# Mutating an antibody Fv against a Ner winged helix-turn-helix domain

The site on this target, a Ner winged helix-turn-helix DNA-binding domain-containing protein from Rhodobacterales, poses a problem of mixed chemistry. Glutamates and arginines lie among small polar and nonpolar residues on helices and loops, so a binder has to accommodate both signs of charge while fitting the surface between them. Every structure and outcome described here is computed, and none is measured.

Target sequence: MLDQNRHKEIKRRLRECGTSITQIARDIGKDQSTVTIVSQGHRKSDPIQRAIAERLGTTAEALFPERYKEENG

Starting Fv: VH: EVQLVESGGGLVQPGGSLRLSCAASGYTFTDYFMNWVRQAPGKGLEWVGMIKPKSLITRYNQKFKDRFTISVDKSKNTLYLQMNSLRAEDTAVYYCARLEKLGKVLVILYWGQGTLVTVSS VL: DIQMTQSPSSLSASVGDRVTITCRASKTINNDLAWYQQKPGKAPKLLIYSASRLQSGVPSRFSGSGSGTDFTLTISSLQPEDFATYYCQQYYLPPYTFGQGTKVEIK

Computed backbone of the complex, before any changes:
Amino acid sequence: MLDQNRHKEIKRRLRECGTSITQIARDIGKDQSTVTIVSQGHRKSDPIQRAIAERLGTTAEALFPERYKEENG
Amino acid sequence: EVQLVESGGGLVQPGGSLRLSCAASGYTFTDYFMNWVRQAPGKGLEWVGMIKPKSLITRYNQKFKDRFTISVDKSKNTLYLQMNSLRAEDTAVYYCARLEKLGKVLVILYWGQGTLVTVSS
Amino acid sequence: DIQMTQSPSSLSASVGDRVTITCRASKTINNDLAWYQQKPGKAPKLLIYSASRLQSGVPSRFSGSGSGTDFTLTISSLQPEDFATYYCQQYYLPPYTFGQGTKVEIK
Repeated sequence: MLDQNRHKEIKRRLRECGTSITQIARDIGKDQSTVTIVSQGHRKSDPIQRAIAERLGTTAEALFPERYKEENG
Repeated sequence: EVQLVESGGGLVQPGGSLRLSCAASGYTFTDYFMNWVRQAPGKGLEWVGMIKPKSLITRYNQKFKDRFTISVDKSKNTLYLQMNSLRAEDTAVYYCARLEKLGKVLVILYWGQGTLVTVSS
Repeated sequence: DIQMTQSPSSLSASVGDRVTITCRASKTINNDLAWYQQKPGKAPKLLIYSASRLQSGVPSRFSGSGSGTDFTLTISSLQPEDFATYYCQQYYLPPYTFGQGTKVEIK
């Protein structure tokens, strides 16, 4: 699901935590654009979603609930 | 049984330094975010920061970032809080606490007993 | 930072009373809210997470509700062991922040 408001909020939360999408991409060996499009909702990637969630102190299931709905109650 | 035991509290002068320890047992230490939370006497709870020992991802309450450092020693299953340039307002009980996955969220579930730091002349 | 404001700061109630404590966030935190109970000289104990989910081992007289910015903890029938201070805490955005606490006294 495209969610530009969530994407903007993720960027803001990462900045408040002293990191960024660019830094996450560097940490996990991906292009910044790849992490960005996953955050925006144009692409799904479990490893990238978990990397973002870990830096925000939450789970991928909580941050991207529409991408995991069959696995959790 | 998950157990968290803080130590290292005591009396320290303003401007001084102190390192707190939290000995963890009963679980795989590297798998969970560990937190420091403090409580001044008669006051509420204040989050200091957290670290995940495996990844060393660290987050601080920015209020403390220039004076406090959170670290771990994975070989000893121990969390540390290094506190520098201490002030009277840093007087508090300091708790270590572990995040737990409950449903889809990460929430503090396990707490130590706390260790008291008193900053006084 | 997201400020959490609890109301009231303290209250006195009789055993059997319904007690309601409110918590307001300065910004939306969706459902990323926990409630803790703390007794004198003890560490906090988790009661409620995700605004309304009861933690294992917590008596069913405790319940939570709300979303967004306004949240409520309810004790449906106050018991003598419920004498404690209660804190809400948001975990939506670091720094995680707690309400100032609500002291519940039993008369």

The prefixes H: and L: mark the antibody's heavy and light chains, and residues without a prefix belong to the target. Numbering is sequential along each chain. Each step mutates the reference, the best design so far, and is compared with it.

## Step 1: tyrosine in place of H:Phe33

Tyrosine in place of H:Phe33 is predicted to weaken binding greatly. The CDR-H1 phenylalanine packs against Glu54, whereas the mutant cannot be placed reliably on the target. The added hydroxyl may lack room, though this is only an inference. The starting design remains the reference.

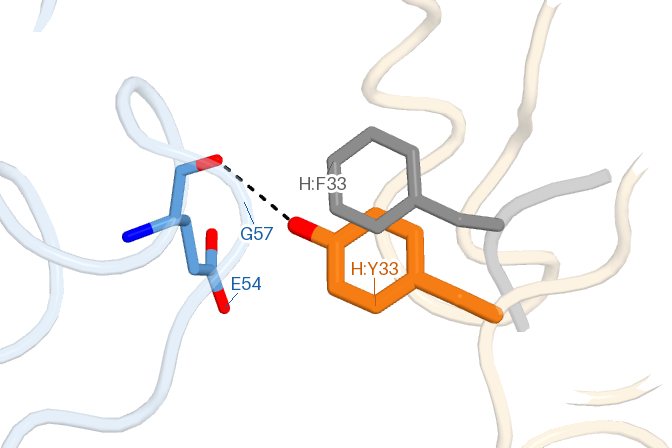
Tyrosine in place of H:Phe33 near Glu54 and Gly57, with the old side chain gray, the new one orange and target residues blue. The close-ups each come from a single predicted structure, whose polar contacts are dashed; the description keeps to bonds found in a majority of the models.

## Step 2: glutamine in place of H:Ser55

With glutamine in place of H:Ser55, the design is far inferior by the score. This CDR-H2 serine only grazes Glu54, yet its replacement leaves the binding mode uncertain. A longer side chain may be hard to fit beside the glutamate, and serine stays.

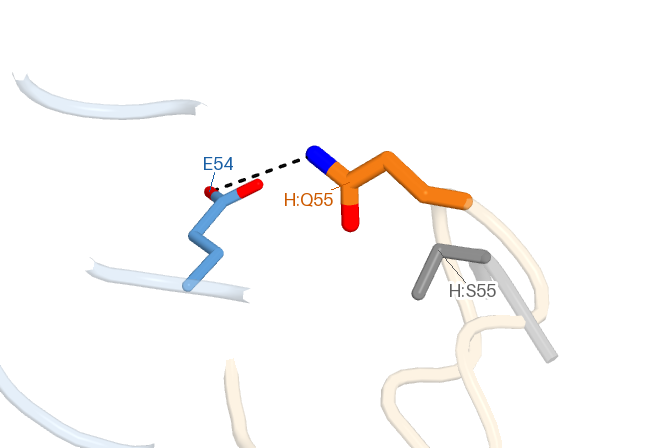
Glutamine in place of H:Ser55, shown with Glu54.

## Step 3: histidine in place of H:Leu106

Histidine in place of H:Leu106 is predicted to be severely damaging and is dropped. Leucine rests on Thr58 and Thr59 from CDR-H3, while the histidine variant yields no dependable complex. A flat, polar ring is plausibly a poor substitute for leucine's aliphatic shape.

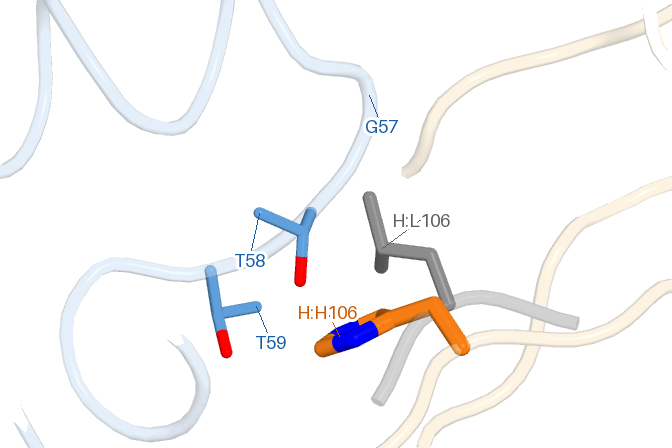
Histidine in place of H:Leu106, beside Gly57, Thr58 and Thr59.

## Step 4: arginine in place of H:Lys52

Arginine in place of H:Lys52 underperforms by a wide margin in silico. The CDR-H2 lysine lies against Glu54 and forms a salt bridge with it, but the mutant has no well-defined placement. Since both residues are positive, the size or geometry of the guanidinium group is the likelier difficulty. Lysine is retained.

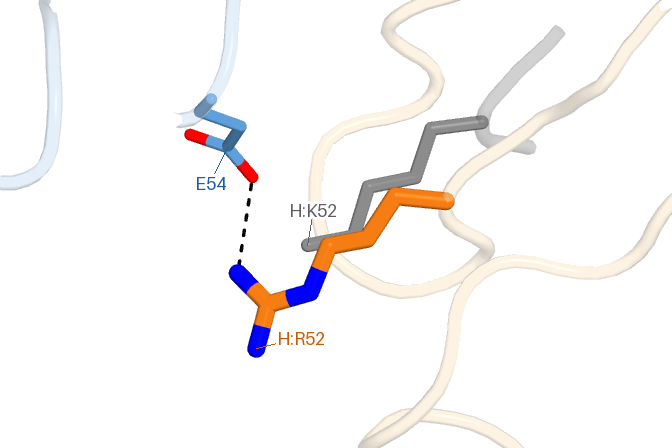
Arginine in place of H:Lys52, shown with Glu54.

## Step 5: isoleucine in place of H:Leu106

Isoleucine in place of H:Leu106 is predicted to diminish binding sharply, so the reference is unchanged. Leucine's packing on Thr58 and Thr59 gives way to an unresolved binding mode. The two residues are isomers, which suggests that shape matters here beyond hydrophobicity.

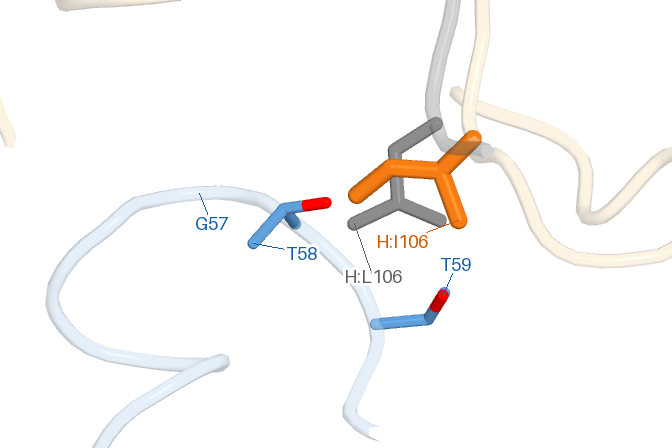
Isoleucine in place of H:Leu106, beside Gly57, Thr58 and Thr59.

## Step 6: aspartate in place of H:Ser55

A large loss in predicted binding follows from aspartate in place of H:Ser55, and it is discarded. Serine's light touch on Glu54 is again exchanged for an unreliable complex. Repulsion between carboxylates could contribute, but neutral glutamine also fares badly, so size may be the shared cause.

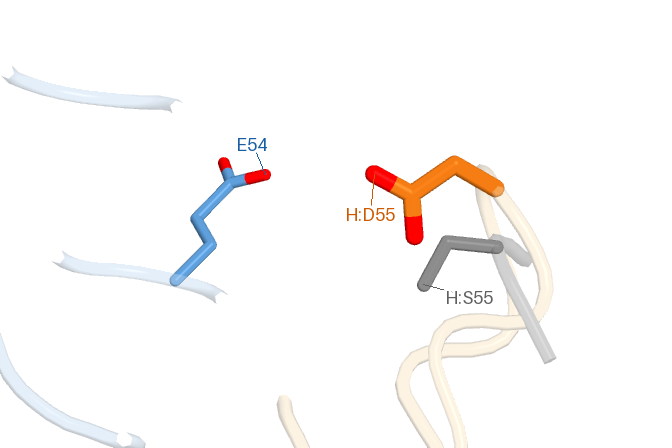
Aspartate in place of H:Ser55, shown with Glu54.

## Step 7: proline in place of H:Val105

Proline in place of H:Val105 is far inferior by the score and is not kept. The valine has no persistent target contact, so direct contacts do not explain why the mutant lacks a credible placement. Proline restricts the backbone and may distort CDR-H3, whose neighbouring H:Lys104 and H:Leu106 both touch the target.

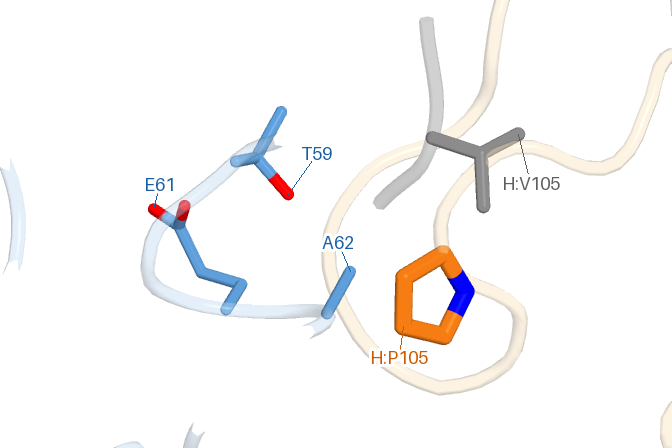
Proline in place of H:Val105, with Thr59, Glu61 and Ala62.

## Step 8: asparagine in place of H:Leu99 and serine in place of L:Asn31

Together, asparagine in place of H:Leu99 and serine in place of L:Asn31 are predicted to strengthen binding greatly. Neither position, in CDR-H3 and CDR-L1 respectively, holds a lasting target contact before or after, so the contacts leave the gain unexplained. An effect on loop conformation is possible, but neither mutation can be credited alone. Both enter the new reference.

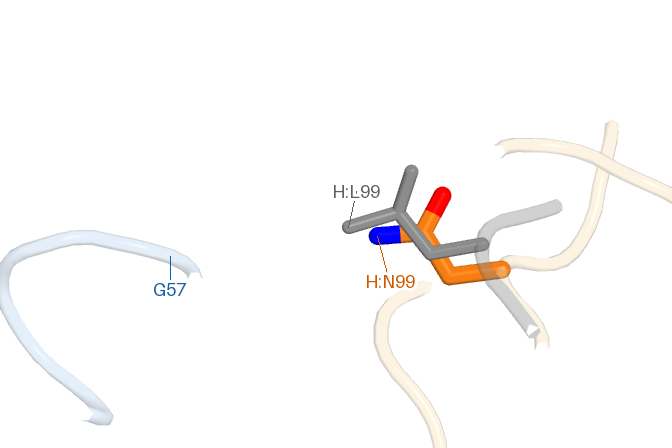
Asparagine in place of H:Leu99, shown with Gly57.

## Step 9: arginine in place of H:Lys104

Arginine in place of H:Lys104 is predicted to boost binding. The lysine hydrogen-bonds to Thr59 through its own backbone and packs on Glu61 and Ala62. Arginine keeps these contacts, adds packing on Pro65, and forms hydrogen bonds to the backbone of Glu61, Pro65 and Tyr68. Its guanidinium can donate to several carbonyls at once, which probably accounts for the gain. This variant becomes the reference.

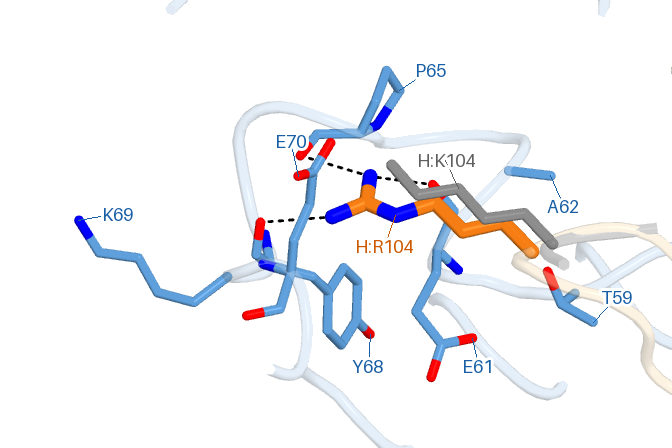
Arginine in place of H:Lys104, with Thr59, Glu61, Ala62, Pro65, Tyr68, Lys69 and Glu70.

## Step 10: alanine in place of H:Arg59

With alanine in place of H:Arg59, the design underperforms in silico. The CDR-H2 arginine packs on Cys17 and hydrogen-bonds to the backbone of Arg55, and alanine maintains neither contact. A new hydrogen bond from L:Tyr96 to the Leu56 backbone apparently fails to compensate. Arginine stays.

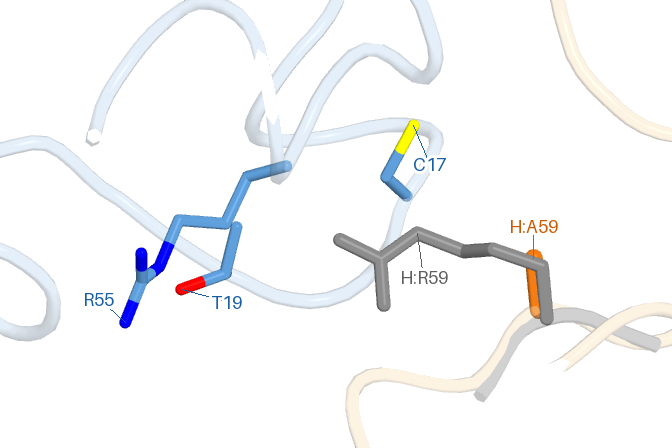
Alanine in place of H:Arg59, near Cys17, Thr19 and Arg55.

## Step 11: tyrosine in place of H:Ser55

Tyrosine in place of H:Ser55 is predicted to be highly damaging and is set aside. In the current reference, serine hydrogen-bonds to Glu54. Tyrosine merely packs against that residue, and H:Phe33 loses its own packing there. Together with the glutamine and aspartate results, this points to limited space that suits a small hydroxyl side chain.

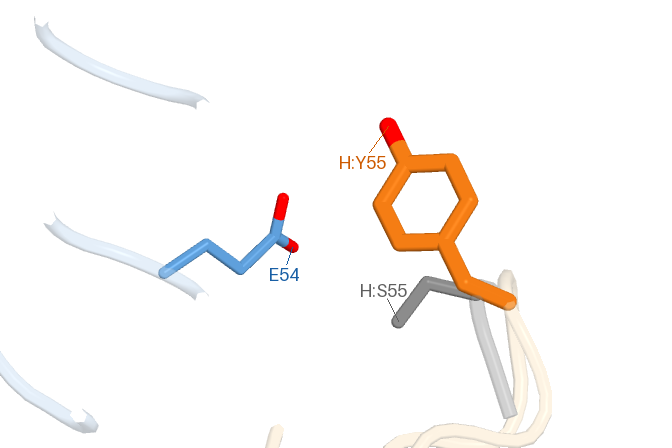
Tyrosine in place of H:Ser55, shown with Glu54.

## Step 12: tryptophan in place of L:Tyr92

Predicted binding weakens greatly with tryptophan in place of L:Tyr92. Both residues pack on Glu9 and Arg13 from CDR-L3 and hydrogen-bond to Arg13 through their own backbone. However, tyrosine's hydrogen bond to Glu9 disappears, and the antibody shifts on the target. The missing hydroxyl and the larger ring may both contribute. Tyrosine is retained.

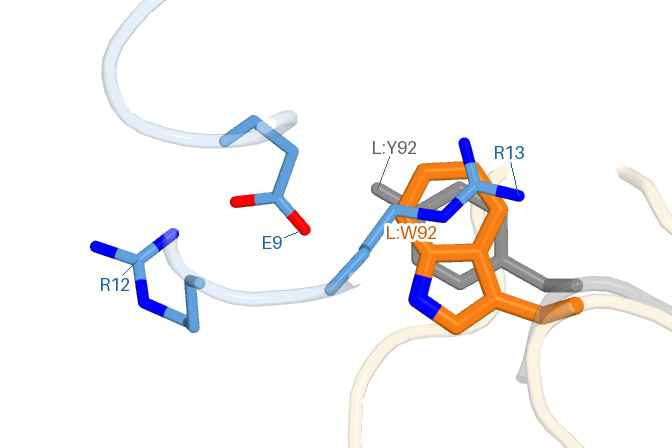
Tryptophan in place of L:Tyr92, with Glu9, Arg12 and Arg13.

## Step 13: leucine in place of L:Pro94

Leucine in place of L:Pro94 is inferior by the score and is not carried forward. Proline sits against Cys17, whereas leucine only brushes Cys17, Leu56 and Gly57. The compact ring seems to fit better, and it may also help hold the shape of CDR-L3.

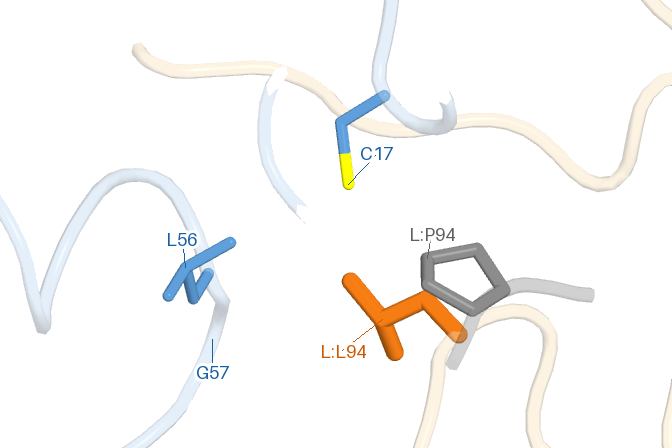
Leucine in place of L:Pro94, beside Cys17, Leu56 and Gly57.

## Step 14: phenylalanine in place of L:Pro95

Phenylalanine in place of L:Pro95 is predicted to be advantageous. This CDR-L3 proline makes no sustained contact, but the aromatic ring packs on Glu16 and Cys17, and the adjacent L:Pro94 gains packing on Leu56. Fuller coverage of the surface around Cys17 is the likely benefit. The mutation joins the reference.

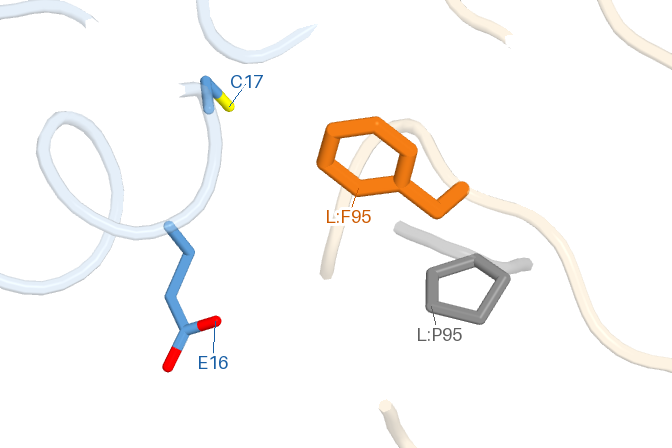
Phenylalanine in place of L:Pro95, with Glu16 and Cys17.

## Step 15: tyrosine in place of H:Arg104

Tyrosine in place of H:Arg104 is predicted to diminish binding, so arginine remains. Tyrosine preserves the main-chain hydrogen bond to Thr59 and the packing on Glu61, Ala62 and Pro65, but loses the hydrogen bonds to the backbone of Glu61, Pro65 and Tyr68. Lysine also lacks these bonds, which supports them as the source of arginine's advantage.

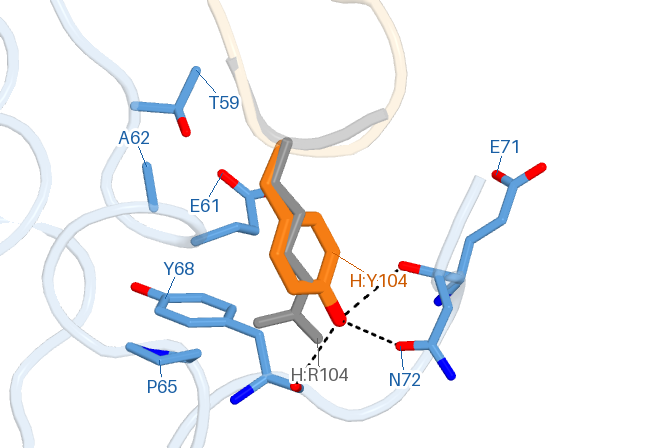
Tyrosine in place of H:Arg104, with Thr59, Glu61, Ala62, Pro65, Tyr68, Glu71 and Asn72.

## Step 16: isoleucine in place of H:Leu106 and glutamate in place of L:Tyr92

Combining isoleucine in place of H:Leu106 with glutamate in place of L:Tyr92 underperforms heavily in silico, and neither is kept. Isoleucine packs on Thr58 and Thr59 as leucine does. Glutamate retains the backbone hydrogen bond to Arg13 and forms salt bridges with Arg12 and Arg13. However, it gives up tyrosine's packing and its hydrogen bond to Glu9, and brings a negative charge close to that residue. Because isoleucine alone is already damaging in the starting design, the loss cannot be assigned to glutamate specifically.

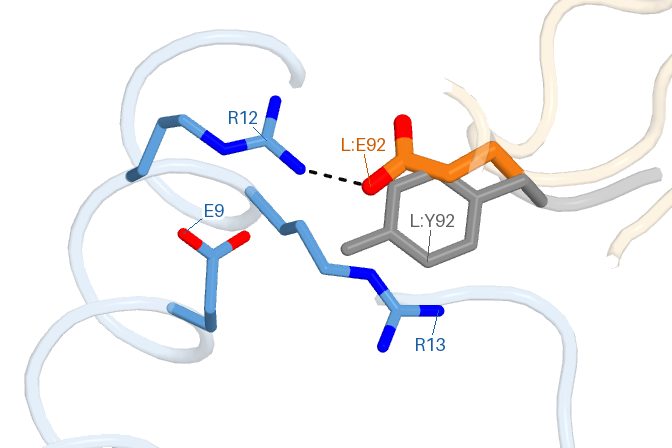
Glutamate in place of L:Tyr92, with Glu9, Arg12 and Arg13.

## The best design

The reference from step 14 is the best design overall. It carries H:Asn99, H:Arg104, L:Ser31 and L:Phe95, is far superior to the start by the score, and has a confidently predicted interface.

Final Fv: VH: EVQLVESGGGLVQPGGSLRLSCAASGYTFTDYFMNWVRQAPGKGLEWVGMIKPKSLITRYNQKFKDRFTISVDKSKNTLYLQMNSLRAEDTAVYYCARNEKLGRVLVILYWGQGTLVTVSS VL: DIQMTQSPSSLSASVGDRVTITCRASKTINSDLAWYQQKPGKAPKLLIYSASRLQSGVPSRFSGSGSGTDFTLTISSLQPEDFATYYCQQYYLPFYTFGQGTKVEIK

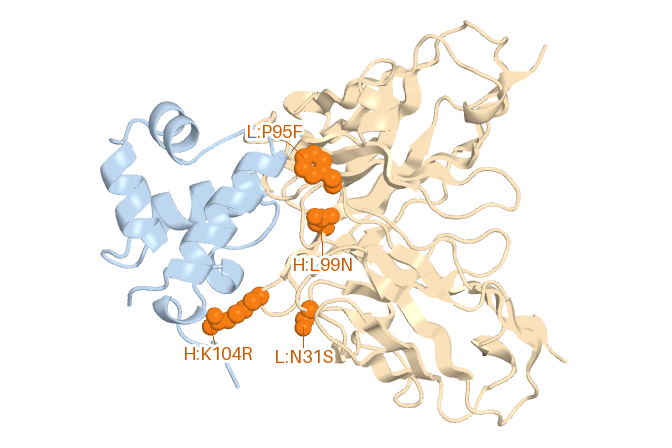
The whole final complex, with the target pale blue, the binder pale orange and side chains that differ from the start as orange spheres.

## What this target wants from a binder

Around Glu54 and Arg55, the predictions favor a closely fitted CDR-H2: lysine at H:52 for the salt bridge, a small hydroxyl at H:55, and arginine at H:59 to reach the target backbone. H:Ile57 adds packing, though it is never varied.

From Thr58 to Tyr68, they favor arginine at H:104, which bonds to backbone groups that lysine and tyrosine miss, and leucine at H:106 against the threonines. The untested H:Lys101 supplies a salt bridge to Glu61.

Along the helix from Glu9 to Cys17, they favor tyrosine at L:92 for both packing and hydrogen bonding, compact proline at L:94 and an aromatic ring at L:95, with L:Leu93 resting on Arg13. Away from direct contact, H:Asn99 and L:Ser31 are supported only as a pair.

The predictions argue against larger side chains at H:33, H:52 and H:55 near Glu54, proline at H:105, truncation of H:Arg59, and the tested replacements of H:Leu106, L:Tyr92 and L:Pro94. Similar chemistry is no guarantee of a similar fit: arginine for lysine is predicted to strengthen binding at H:104 but to weaken it greatly at H:52.